Q: The target is an LppP/LprE family lipoprotein from Corynebacterium: MNHHTTTPRRKKIHSRALAVTTATLVALGGGAVATTATGGAQPAPAPAPEPAPAYPTPEEATQIAVDNVPPSEVDRAWSLNADTSSYDPNQRLSAILLDVEGGTGSSPQQVALFEHGTYIGTTLFEAHAYQHVERVSDSEIKVDYRYLLPGDANADPSGLATSHYILGPDGVVHHEGELPPEGEAPPV

The starting design is a 66-residue minibinder: MSIYEELRREIRKSFRKMFRKFERVLYELRKEGLISPETAKELREIKQEANKSYKRIQRILRRLEQ

Predicted starting complex, target first:
Amino acid sequence: MNHHTTTPRRKKIHSRALAVTTATLVALGGGAVATTATGGAQPAPAPAPEPAPAYPTPEEATQIAVDNVPPSEVDRAWSLNADTSSYDPNQRLSAILLDVEGGTGSSPQQVALFEHGTYIGTTLFEAHAYQHVERVSDSEIKVDYRYLLPGDANADPSGLATSHYILGPDGVVHHEGELPPEGEAPPV
Amino acid sequence: MSIYEELRREIRKSFRKMFRKFERVLYELRKEGLISPETAKELREIKQEANKSYKRIQRILRRLEQ
């Protein structure tokens, strides 16, 4: 039978995409001239160690989350005033809980997930109110989803669904547990 | 409502629907081992750029509304 090789892809020298930033150390030298003969020859200060590229701070990670998490159903931006209590980029899996600007307790929230300092997705396809996020382990985040049942006051939902999100060695986050009504977890 | 507000709403609805479908497909490909973690990372970067473009469109339309 006939075969055909693929179209030859010209050898590819792929340059970059190494966005390694160089740390720029600013010399703090003052320009004052001292004329005293006394030995001011102190050893040159040891240069500060060049830091490895650092993980994003909680504030930087929140900006990353706001830039990556798709819009909620309401016409309001995600707030930079986020709950970063479960964000620790030295651990494998972290979470940041976003609220919309000008929202109330019943307004949409969304959880952004991070592998170390890298955004990897959200816990739900659609935003959902009444969430509480906490770290369980280096690779596991728990989310409690409250939801209104008949007779509940809007500030006091009595329904509860608890989910666990576990980062596997394959780099895929696996979902276990229950989702709130109409909740749908993106990739497990 | 103005035509610009109506456009913003329709674009938001369409973007959310497209994004959700894309996320589901990406998940299935990763789950089946059909793309590498490196490829998935590249696709996340593309999603980030799409979200930035969406936000810029929304800002433009909101500005034209006023």

Where do they meet?

A: Two binder helices cover the target's V66 to D75 stretch and a patch including Y119, F125, E126, E184 and P187. Basic binder side chains meet the target's acids, while aromatic ones lie against its prolines. All structures and binding changes here are computed predictions, with none measured.

Q: Each round builds on the best design so far. Suppose the binder gets R16L. Is that an upgrade?

A: No, a predicted downgrade, so R16 stays. In helix 1, it lies along target P71, S72 and E73, hydrogen-bonds to P71's backbone and forms a salt bridge with E126. Leucine can make neither polar link, which may be why the variant cannot be placed reliably.

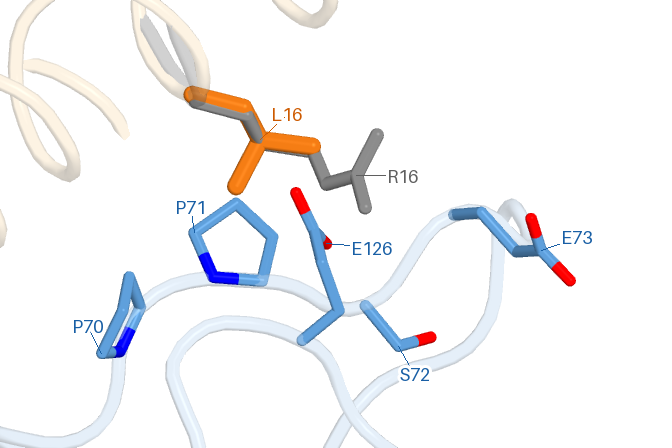
R16L near target P71, S72, E73 and E126, with the old side chain gray, the new one orange and target residues blue. Each close-up shows one of several predicted models, with close polar atoms joined by dashes; the description keeps to bonds found in a majority of the models.

Q: What happens to binding with K41N?

A: It likely goes up sharply, and the swap is kept. K41, in helix 2, has no lasting target contact, and asparagine only grazes target T118 and Y119. The binder shifts, bringing its F19 against target P71 and its R20 against P70 and E126, while other contacts lapse. The asparagine's own contacts hardly explain so large a gain.

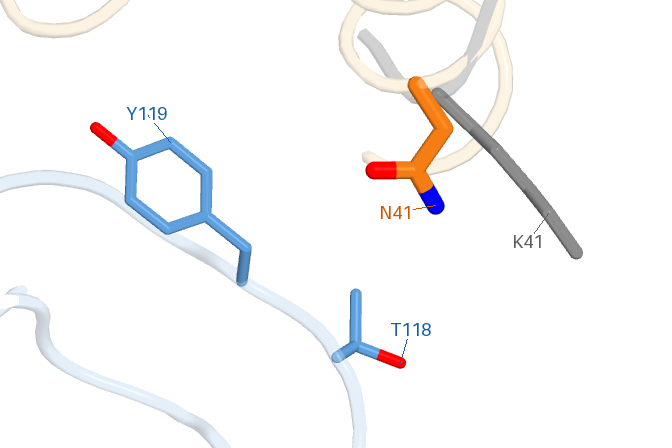
K41N beside target T118 and Y119.

Q: Does Y27W gain or lose affinity?

A: It loses much predicted affinity and is dropped. Y27, in helix 1, rests against target V172, P186 and P187 and hydrogen-bonds to V173's backbone. Tryptophan merely skims target I120, G121 and P186, and binder R30 loses its bond to target D170. The bulkier ring probably fits this spot poorly.

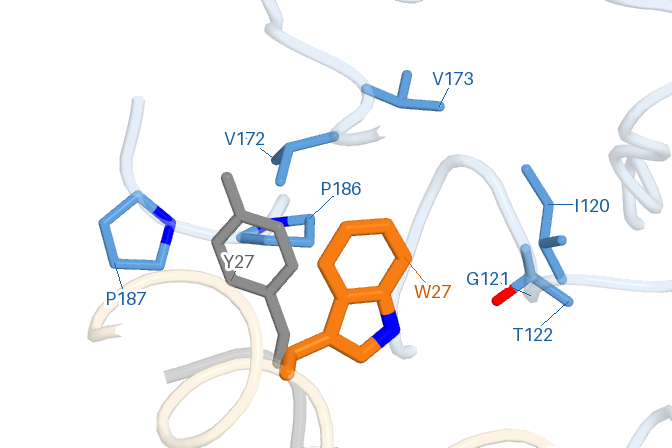
Y27W among target I120, V172, V173, P186 and P187.

Q: Does K21E+Y27E strengthen or weaken the complex?

A: It greatly weakens the modelled complex, so neither stays. No dependable binding arrangement emerges. Binder K21 only brushes target F125, so losing the Y27 ring is the likelier cause, though adding two acids near an acidic target could also hurt.

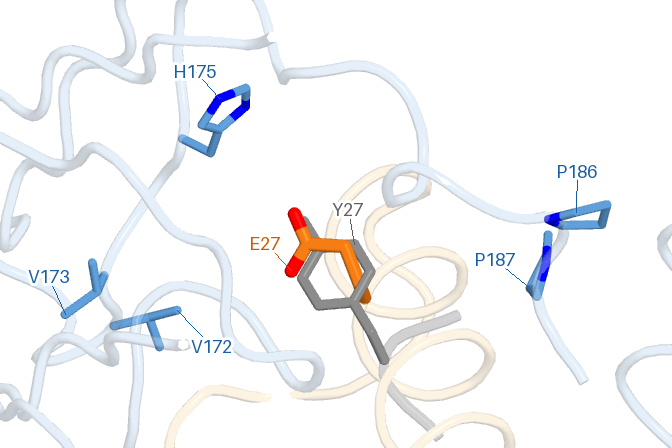
Y27E near target V172, V173, P186 and P187.

Q: Would swapping in R16S+F19W be an upgrade?

A: No, a large predicted downgrade, and both are discarded. The binder finds no convincing position. Serine lacks R16's reach and charge for target E126, and tryptophan may crowd target P70 and P71, where helix 1's F19 sits. Their effects cannot be separated.

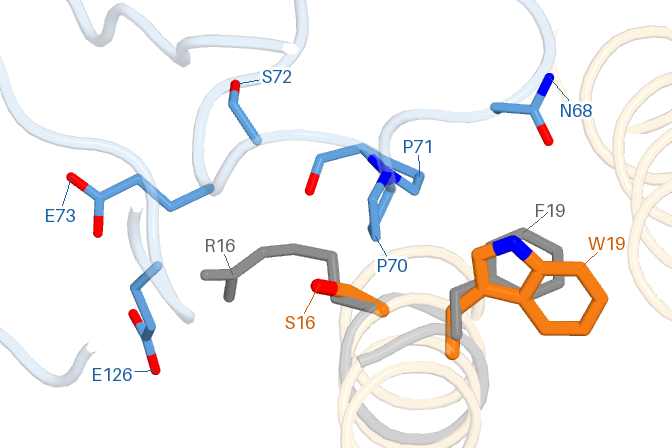
R16S+F19W around target P70, P71, S72 and E126.

Q: What happens to binding with R20K+N51L?

A: It likely goes up, and both carry forward. In helix 1, lysine keeps R20's contact with target F125 but pairs with E184 instead of E126. In helix 2, leucine trades N51's hydrogen bond to the target's D67 backbone for packing against N68 and P70. Either the new charge pairing or the added nonpolar surface could help.

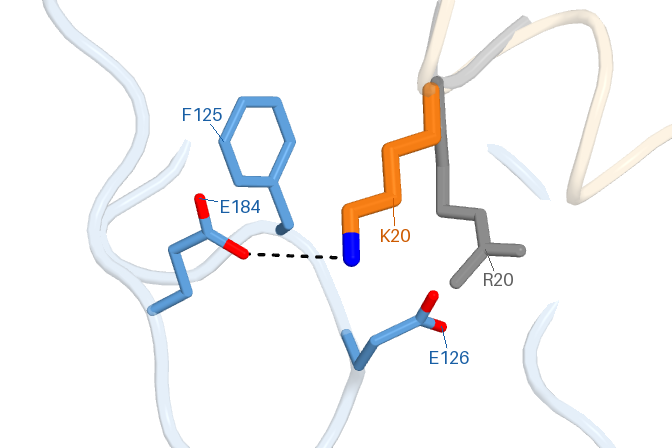
R20K beside target F125, E126 and E184.

Q: Against that design, does R8I gain or lose affinity?

A: It is expected to lose affinity, so R8 remains. This arginine, early in helix 1, forms a salt bridge with target D75. The shorter, uncharged isoleucine scarcely reaches that aspartate, suggesting that the charge pair matters.

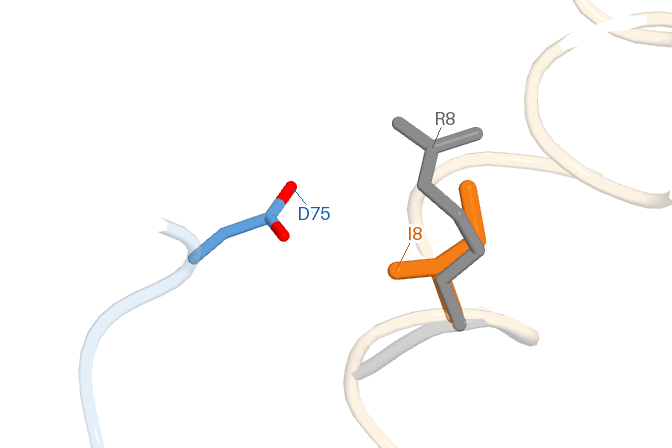
R8I next to target D75.

Q: Does R8Y+E23I strengthen or weaken the complex?

A: It weakens it severely in the prediction, and the pair is rejected. The variant has no trustworthy placement. Tyrosine also gives up the charge pairing with target D75. Binder E23 has only glancing contact with target F125, so isoleucine's share is unclear.

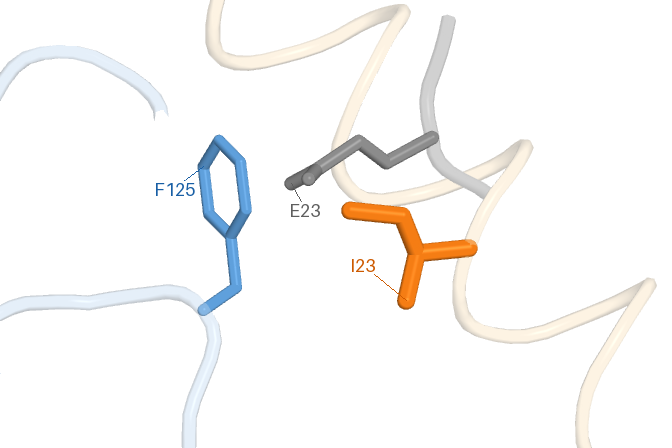
E23I next to target F125.

Q: Suppose F15K+K20V goes in. Is that an upgrade?

A: No, a steep computed downgrade, so neither is kept. In helix 1, F15 leans on target P71, while K20 touches target F125 and pairs with E184. The variant's position is uncertain, but putting a charge by the proline and removing one by the glutamate plausibly mismatches both spots.

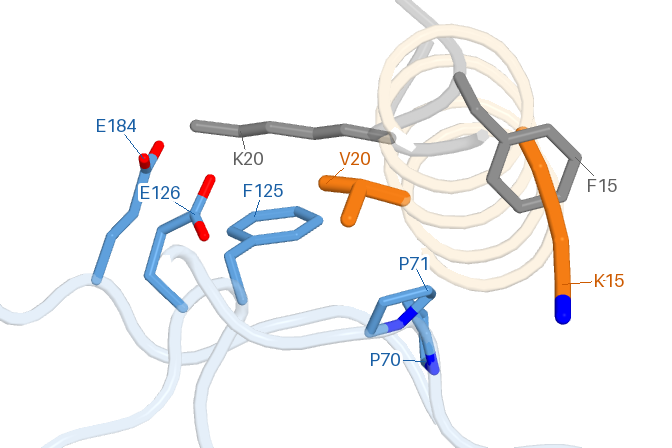
F15K+K20V with target P70, P71, F125 and E184.

Q: What happens to binding with I11V+K31R?

A: It likely rises, and both are adopted. Binder position 11 makes no steady contact either way, and R31 just reaches target V172, where lysine has no regular partner. As the binder moves, its F19 gains target P71 and its Y27 gains P186 and V188, while its F15 and L51 lose proline contacts. The benefit may be indirect, and neither swap can claim it alone.

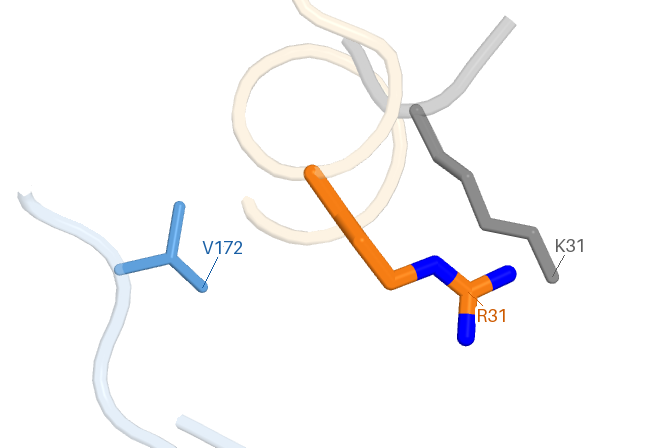
K31R near target V172.

Q: Does L51N gain or lose affinity?

A: It loses a great deal of predicted affinity, so L51 stays. Asparagine recovers its bond to the target's D67 backbone but gives up leucine's packing against N68, and binder K20 parts from target E184. This round isolates position 51 and suggests that nonpolar packing is worth more here than the hydrogen bond.

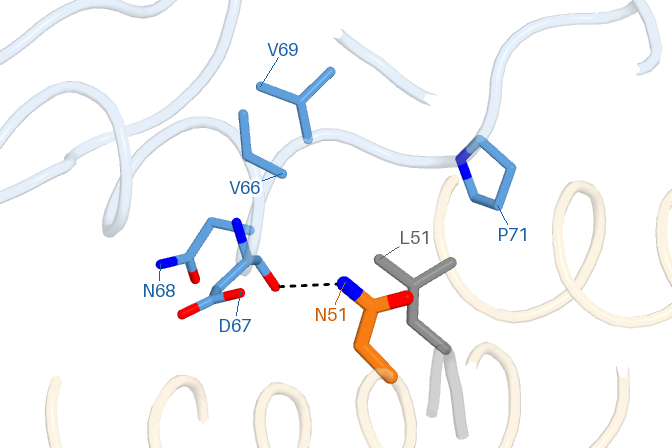
L51N beside target D67, N68 and V69.

Q: Does E23M+Q48A strengthen or weaken the complex?

A: It strengthens the modelled complex, and both join the design. Methionine lies against target F125 as glutamate does, but a flexible, nonpolar chain may suit that ring better and removes a negative charge near target acids. In helix 2, alanine reduces Q48's packing against target D67 to a light touch on D67 and N68. Either swap could contribute.

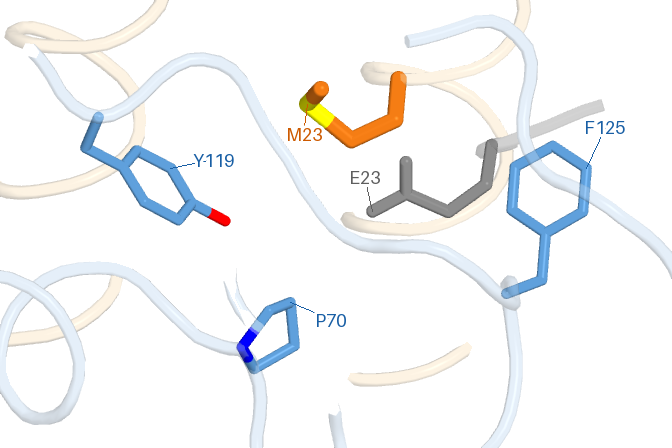
E23M among target P70, Y119 and F125.

Q: Would R24N+Y27L be an upgrade?

A: No, a major predicted downgrade, and both are set aside. In helix 1, asparagine loses R24's contact with target F125 and its salt bridge to E184. Leucine still meets target P187, as tyrosine does. That points toward position 24, although every other replacement of Y27 also accompanies a large loss.

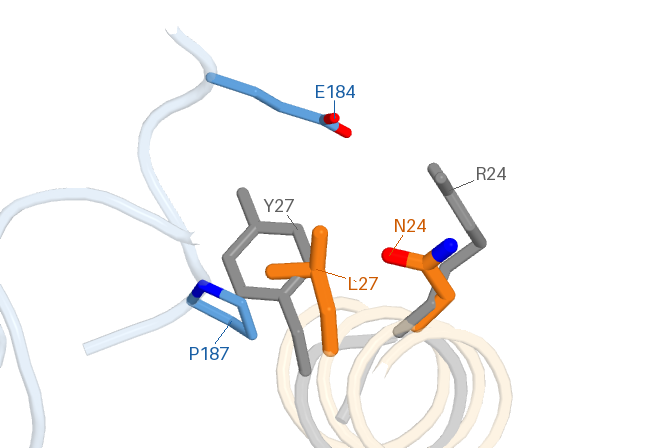
R24N+Y27L with target E184 and P187.

Q: What happens to binding with T39E+R59S?

A: It likely stays put, and the pair is not kept. Neither helix 2 position holds a steady target contact before or after, which fits the lack of effect.

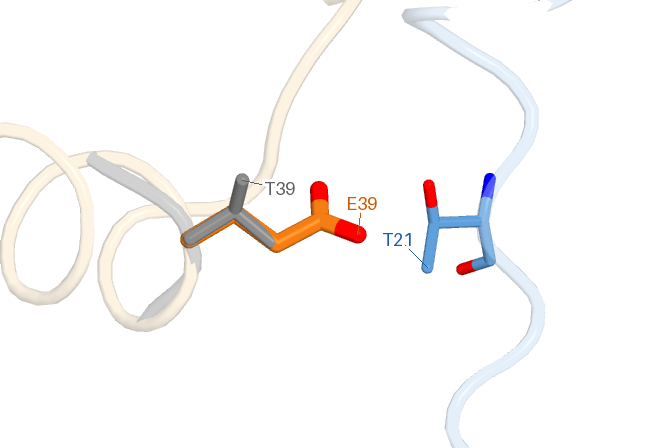
T39E with target T21.

Q: Does S14A gain or lose affinity?

A: Neither, as predicted affinity is about the same, so S14 remains. The binder shifts, but this helix 1 position engages the target with neither serine nor alanine.

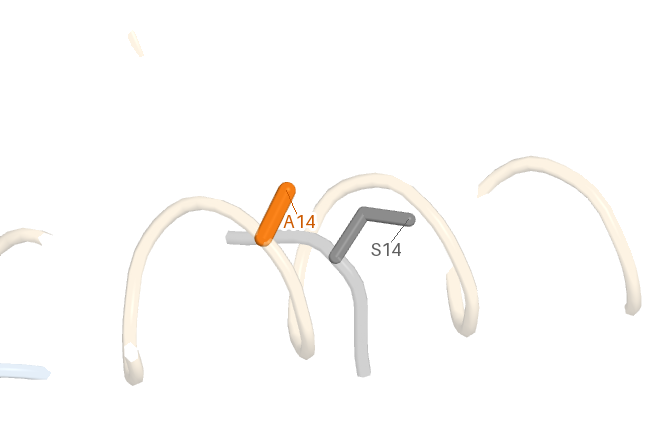
S14A, with no target residue close enough to draw.

Q: Which design is best overall?

A: The one carrying I11V+R20K+E23M+K31R+K41N+Q48A+N51L. Its interface is modelled with confidence, and it is predicted to bind far better than the start: MSIYEELRREVRKSFRKMFKKFMRVLYELRREGLISPETANELREIKAEALKSYKRIQRILRRLEQ

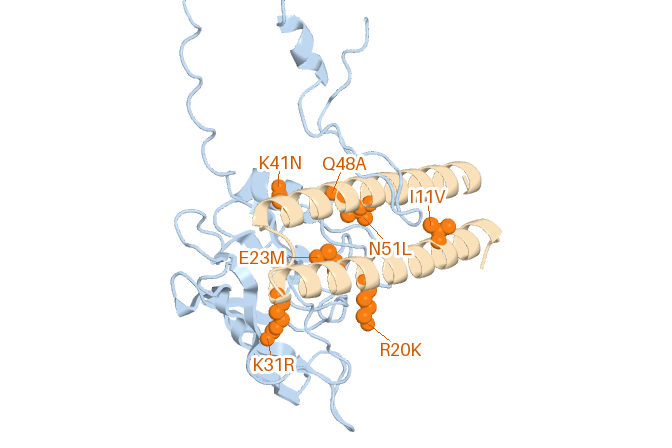
The final complex, with the target pale blue, the binder pale orange and side chains that differ from the start as orange spheres.

Q: What does this target want from a binder?

A: The predictions favor long, positive side chains facing its acids: binder R8 at target D75, R16 at E126, and K20 and R24 at E184. Binder R12 and R62 also pair with D75, though no round tests them.

Alongside these, they favor aromatic or nonpolar packing: binder F19 at target P70 and P71, M23 at F125, Y27 at P187 and L51 at N68. Single swaps support binder R8, R16, Y27 and L51, plus N41 at the interface's edge, while the other preferences rest on paired swaps and contacts.

They disfavor stripping away those positive charges, replacing binder Y27 even with another aromatic, or returning position 51 to asparagine.